# Mutating a minibinder against ribosomal RNA large subunit methyltransferase H

A tyrosine on a helix marks one edge of a binding site on ribosomal RNA large subunit methyltransferase H from Veillonella. Beyond it lie hydrophobic and charged helical residues, and a loop bearing proline, methionine and phenylalanine.

Target sequence: MKFSIYCIGKLKEPYLREGVAEFVKRLQPYGGVTITELPESKLGDKPSPSDKQKALYDEGQRLLKYCNPQAFVVLLDVYGKQMSSEELAKRISELEVQGHSEMIFFIGGAFGVSEELRQRAQWKLSISPMTFTHQMVRLVLVEQLYRACKINRNEPYHW

Starting binder sequence: GKYFNLDSEEDREEAAKYFEEEFLKIGKELGVDLESYFKNDKKGKVFLTLAQWRMMQAVNQGATEEELDELFIQRIEDFKAELSN

Predicted starting complex, target first:
Amino acid sequence: MKFSIYCIGKLKEPYLREGVAEFVKRLQPYGGVTITELPESKLGDKPSPSDKQKALYDEGQRLLKYCNPQAFVVLLDVYGKQMSSEELAKRISELEVQGHSEMIFFIGGAFGVSEELRQRAQWKLSISPMTFTHQMVRLVLVEQLYRACKINRNEPYHW
Amino acid sequence: GKYFNLDSEEDREEAAKYFEEEFLKIGKELGVDLESYFKNDKKGKVFLTLAQWRMMQAVNQGATEEELDELFIQRIEDFKAELSN
């Protein structure tokens, strides 16, 4: 399974950049992961509700350009389904058996995601019901994908 | 155990501090100097972040105090194994 992560904004903390890079490296033998960072919308100090809606729409349209019709699309959503690491690993294995070769994970920015992107997502996954920053979600996601790969191959994992 | 409302940044910061202190305490009891790694080592900072996330998730899912204690120990043992590689 090839993993693709599309997200808004850059990692601000050096340890987050290094942590994410470590798990990207560890994922290479298992099909790999690519991470694409899209620019954050610039809204100024006091955006109106319509300014926020336009920013979300524009962000959603940029993200939807990467939605290959053959890829399985997952949206990271606080209100999505929570899964254990074992459940996530099982779901990934089931998709491979069904003939999927790519999963796309979307992590929205500070304002959330557009309705169009929500409708395109085939899964809505919650890493935690807690409101983690979208940057911390990125680190947790790459670690959980690596853990799922180890589980599916019955290999020991020391993190 | 301590109840956390993890919906606000302040509550998450308080929970993160509590879990770091518990990791330090249990690490000391197991003979592991986690303080040096959390402050000075990039792998230690990554470990602390992921371990704090895992503990918060367990609390939110209703883990008992005994289950939390087992998770603290398991995370420390996993970190020790990582250092050996």

The structures and effects on binding described here are a prediction model's presumably reasonable guesses, and none is measured.

At the start, the binder's third helix lies across the site, while its fourth meets the target's C-terminal H158 and W159. Every mutation is in the binder, and each design is built on, and compared with, the best design so far.

## L6→F/L50→E

L6→F/L50→E is predicted to weaken binding greatly. Beforehand, binder L6 touches target M130, and binder L50 nestles among target F23, L139, V140 and E143. Afterwards, the binder cannot be placed reliably. A carboxylate in a greasy patch beside another glutamate is a likely cause, though L6→F may contribute.

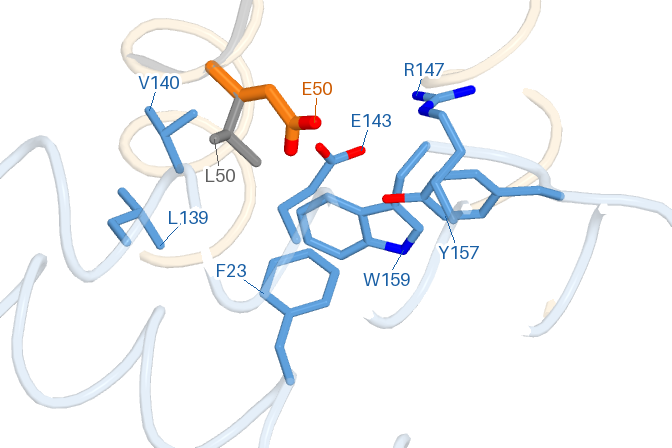
L50→E near target F23, L139, V140 and E143, with the old side chain gray, the new one orange and target residues blue. Here and below, any dashes link polar atoms that lie close in one sampled model; only those that persist from model to model count as bonds in the text.

## K45→V

K45→V is predicted to be very damaging. Binder K45 lies against target Y15, and with valine the binding arrangement becomes uncertain. Valine is shorter and less suited to a helix, so it may both miss the ring and unsettle the binder's backbone.

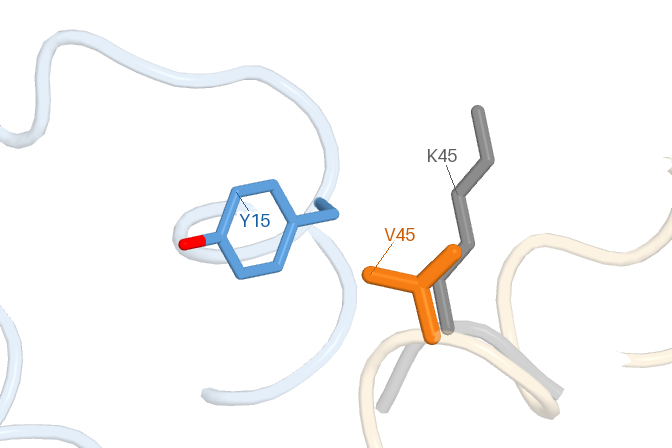
K45→V beside target Y15.

## K42→N

K42→N is predicted to strengthen binding greatly, and it is carried forward. The lysine forms a salt bridge with target E18, whereas asparagine hydrogen-bonds to E18 and also rests against target Y15. A compact polar group may fit this edge better, even though binder E82 loses its hydrogen bond to target W159.

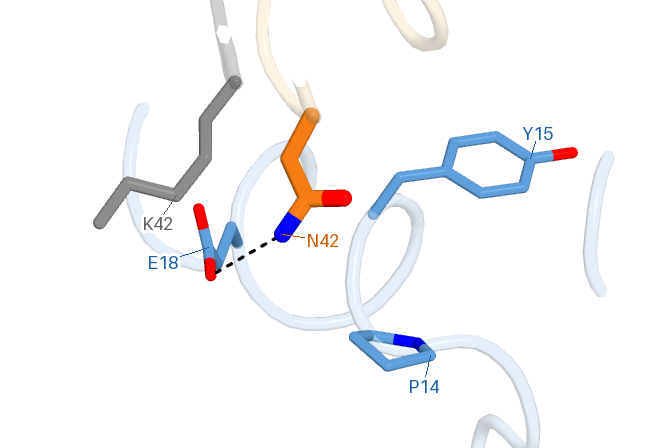
K42→N with target P14, Y15 and E18.

## N42→V/D78→H

The pair N42→V/D78→H is predicted to weaken binding. Valine still touches target Y15 and E18, but its side chain cannot hydrogen-bond. Histidine keeps the aspartate's contact with target H158 and adds a hydrogen bond to its backbone. Losing the bond to E18 is the likelier cost, although the two effects cannot be separated.

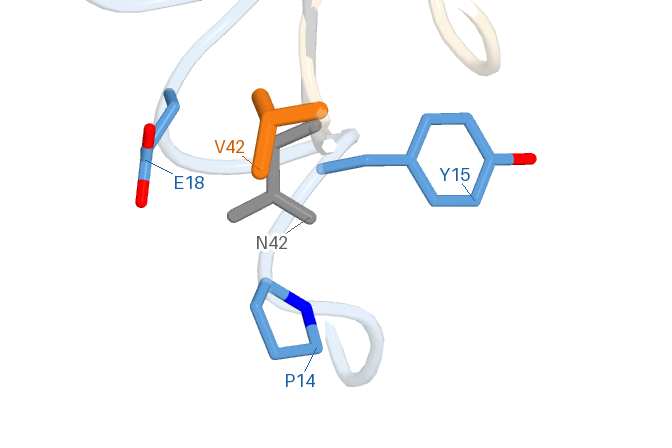
N42→V with target P14, Y15 and E18.

## E9→D/K43→R

E9→D/K43→R is predicted to be tolerated, with no clear gain, and is not kept. Both mutations preserve charge at the binder's margins: position 9 now grazes target T131, and position 43 stops brushing target W159. Elsewhere, binder R12 meets target P129, while binder V46 leaves W159.

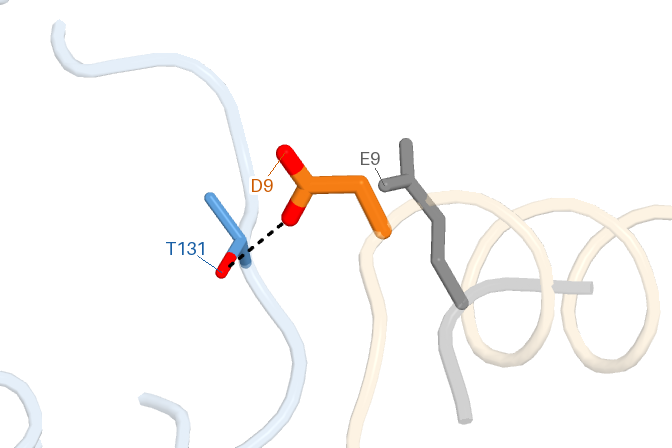
E9→D near target T131.

## V46→F/N60→G

Predicted binding is about unchanged by V46→F/N60→G, so neither mutation is retained. Phenylalanine keeps valine's contacts with target Y15 and G19 but trades target L139 and W159 for E18 and E22. Glycine gives up a faint contact with target Q82. The binder shifts, and its N42 reaches target P14, suggesting that extra bulk can be absorbed by repositioning.

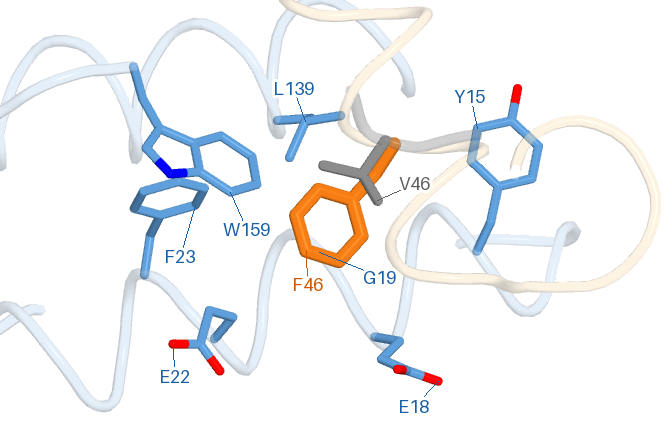
V46→F among target Y15, E18, G19, E22, L139 and W159.

## R75→E

R75→E is predicted to be neutral and is set aside. The arginine sits near the similarly charged target R147, while glutamate has no lasting target contact. Binder R54 gains a salt bridge with target E143, but binder D78 parts from target H158. These gains and losses may cancel.

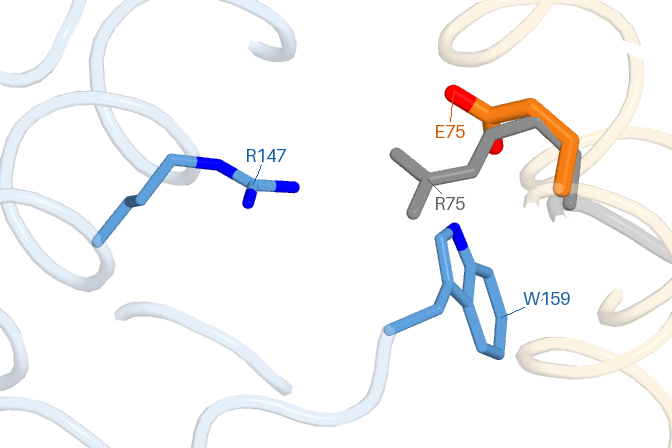
R75→E near target R147 and W159.

## M56→E

M56→E is predicted to be tolerated, leaving the best design so far in place. Methionine leans on target F132, whereas glutamate lies against target P129, and binder V46 loses contact with target W159. Position 56 may be exposed enough for a charge to stay hydrated.

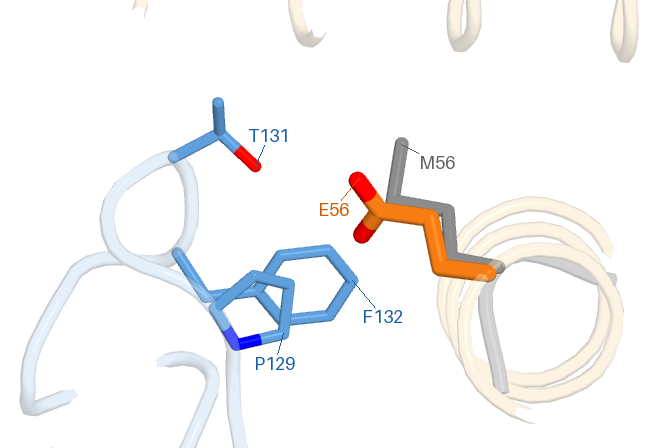
M56→E beside target P129, T131 and F132.

## W53→N/E82→Y

W53→N/E82→Y is predicted to be advantageous, and both mutations join K42→N. Tryptophan contacts target I127, F132, V140 and Q144 and hydrogen-bonds to the I127 backbone. The much smaller asparagine keeps F132 and bonds to target S128. At binder position 82, tyrosine still touches target W159 but forfeits a salt bridge with target R26.

The binder also moves: its R12 hydrogen-bonds to the backbone of target P129, its N42 meets target P14, and its Q52 meets target M130. Removing the large ring may let it settle against the loop, but neither mutation is tested alone.

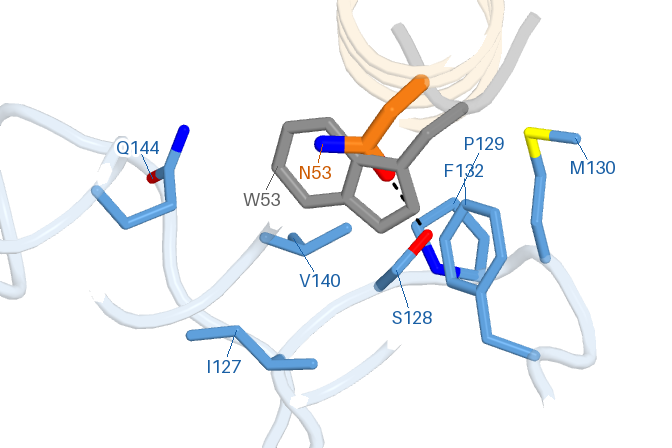
W53→N among target I127, S128, F132, V140 and Q144.

## R54→D

The charge reversal R54→D is predicted to strengthen binding and is carried forward. Arginine presses against target R147, putting positive charges together, while aspartate forms a salt bridge with it. Turning repulsion into attraction apparently outweighs both the aspartate's closeness to acidic target E143 and a lost contact between binder F79 and target W159.

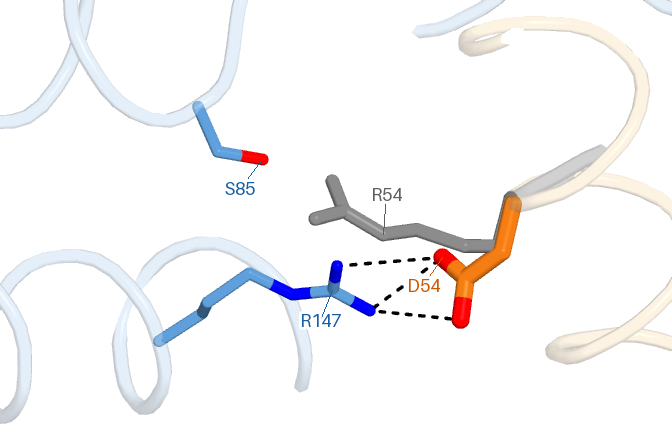
R54→D with target S85 and R147.

## N42→F/L50→E

N42→F/L50→E is predicted to be severely damaging, and no dependable complex emerges. It removes both the amide that bonds to target E18 and the leucine seated among target F23, L139 and V140. Both designs containing L50→E fare badly, consistent with a penalty for burying charge, but each carries a second mutation.

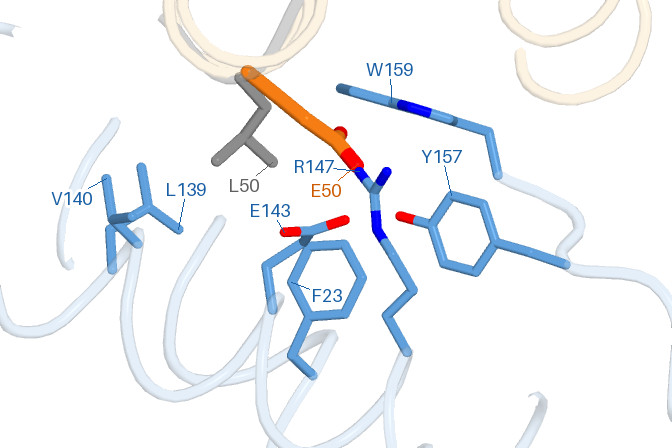
L50→E near target F23, L139, V140 and E143.

## Q52→F

Q52→F is predicted to weaken binding. Either side chain contacts target M130, but with phenylalanine, binder R12 loses its packing and backbone hydrogen bond with target P129. The ring may disturb the fit along this loop, a cost that an added contact between binder Y82 and target W159 seemingly fails to repay.

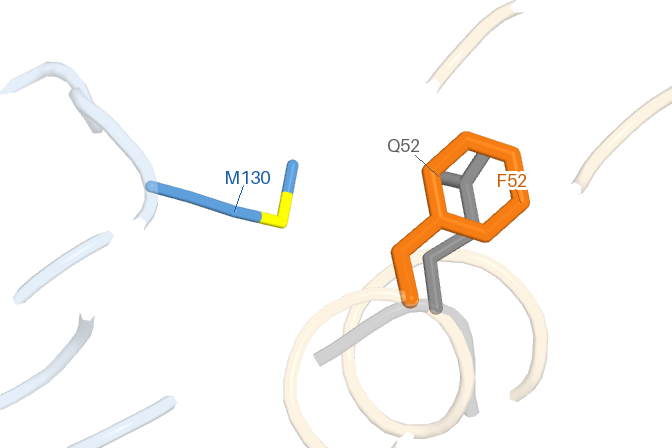
Q52→F beside target M130.

## K45→E/N53→R

A large loss of binding is predicted for K45→E/N53→R, whose position on the target is unresolved. Previously, binder K45 rests on target Y15, and binder N53 engages target S128 and F132. Glutamate may cover the tyrosine poorly, arginine may crowd the loop, or both.

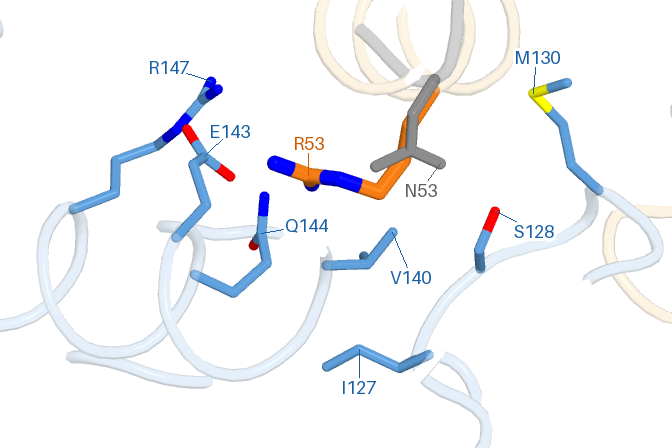
N53→R among target I127, S128, M130, V140 and Q144.

## N42→F/D78→P

N42→F/D78→P is predicted to weaken binding sharply, leaving no trustworthy contacts to inspect. Phenylalanine cannot reproduce asparagine's hydrogen bond to target E18. Binder D78 has no consistent target partner by now, but proline could distort the fourth helix, since it lacks a backbone amide hydrogen.

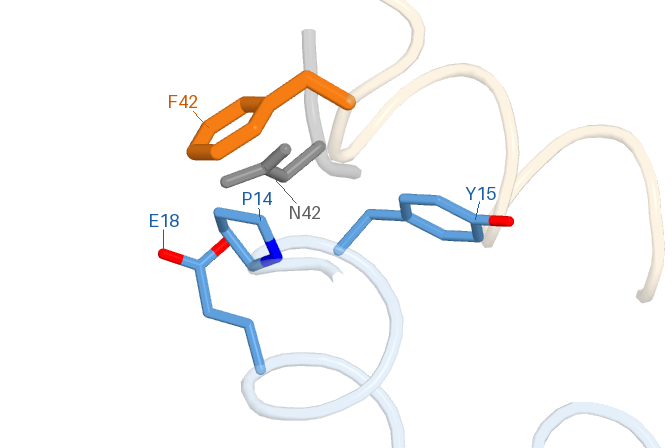
N42→F with target P14, Y15 and E18.

## R12→A/N53→P

R12→A/N53→P is predicted to be highly damaging, with no convincing placement of the binder. The original side chains both hydrogen-bond to the target loop, arginine to the P129 backbone and asparagine to S128. Losing those bonds could explain the result, as could a proline within the main binding helix.

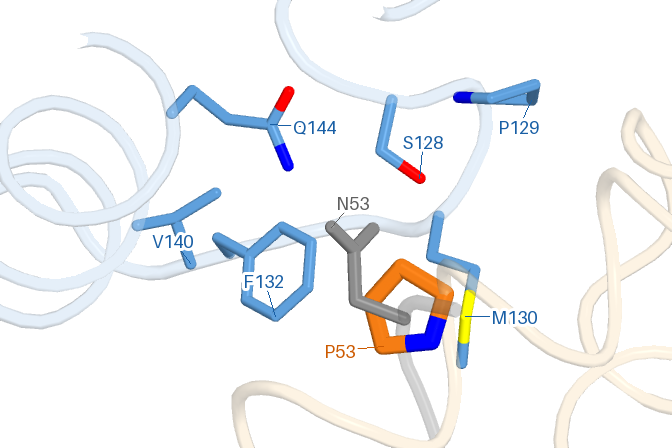
N53→P near target S128, P129, M130 and F132.

## N42→Q/N53→S

N42→Q/N53→S is predicted to weaken binding greatly. Glutamine hydrogen-bonds to the backbone of target Y15 instead of to E18, and serine keeps target F132 but loses the bond to S128. Binder R12 stops packing against target P129 and bonds to target T131, while binder Q57 bonds to the backbone of target M83. Both mutations preserve polarity, which suggests that reach and the choice of bonding partner matter.

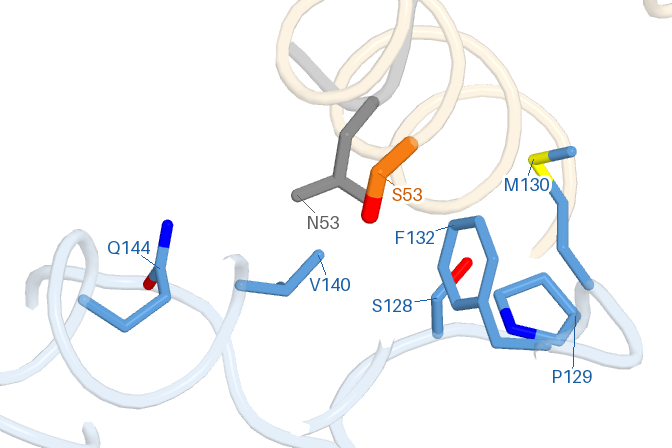
N53→S near target S128, P129, M130 and F132.

## Q61→K

Q61→K is predicted to make little difference and is not adopted. Glutamine only skims target S84, whereas lysine forms a salt bridge with target E86. Such a pair at the rim may earn little because water competes for both charges.

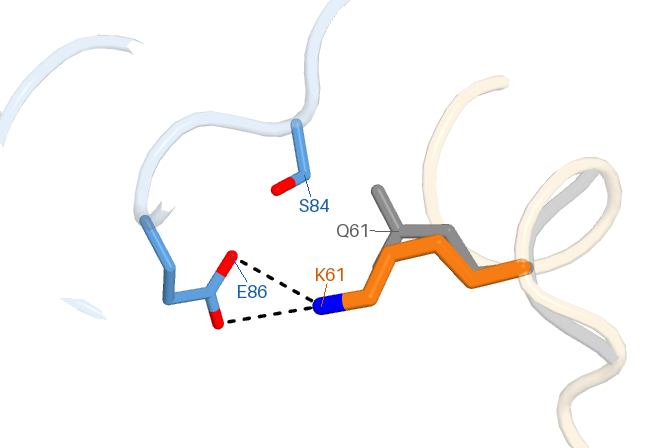
Q61→K with target S84 and E86.

## What this target wants from a binder

The best design overall carries K42→N/W53→N/R54→D/E82→Y. It has a confidently modelled interface and is predicted to bind much better than the starting design.

Final sequence: GKYFNLDSEEDREEAAKYFEEEFLKIGKELGVDLESYFKNDNKGKVFLTLAQNDMMQAVNQGATEEELDELFIQRIEDFKAYLSN

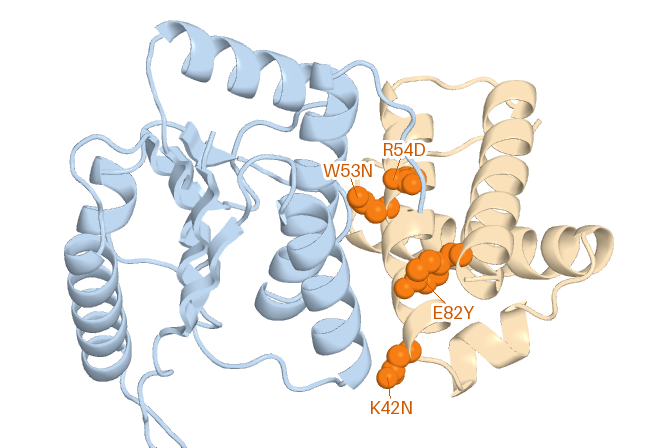
The final complex, with the target pale blue, the binder pale orange and side chains that differ from the start as orange spheres.

The predictions favor an interface carried by the binder's third helix, with V46, T49 and a hydrophobic L50 covering the patch around target L139. At one edge they favor asparagine at binder position 42, bonded to target E18, and lysine at 45, lying against target Y15. An aspartate at binder position 54 suits the positive charge of target R147.

Along the target loop, the favored arrangement pairs binder N53, R12 and Q52 with target S128, P129 and M130 respectively, although the evidence for N53 and R12 is indirect or comes from paired mutations. Binder positions 56, 61 and 75 are more permissive.

The predictions argue against valine at binder position 45 and phenylalanine at 52. Less certainly, because these mutations come in pairs, they also disfavor a negative charge at 50, proline in the contacting helices, and replacing the asparagines at 42 and 53, even with similar polar residues.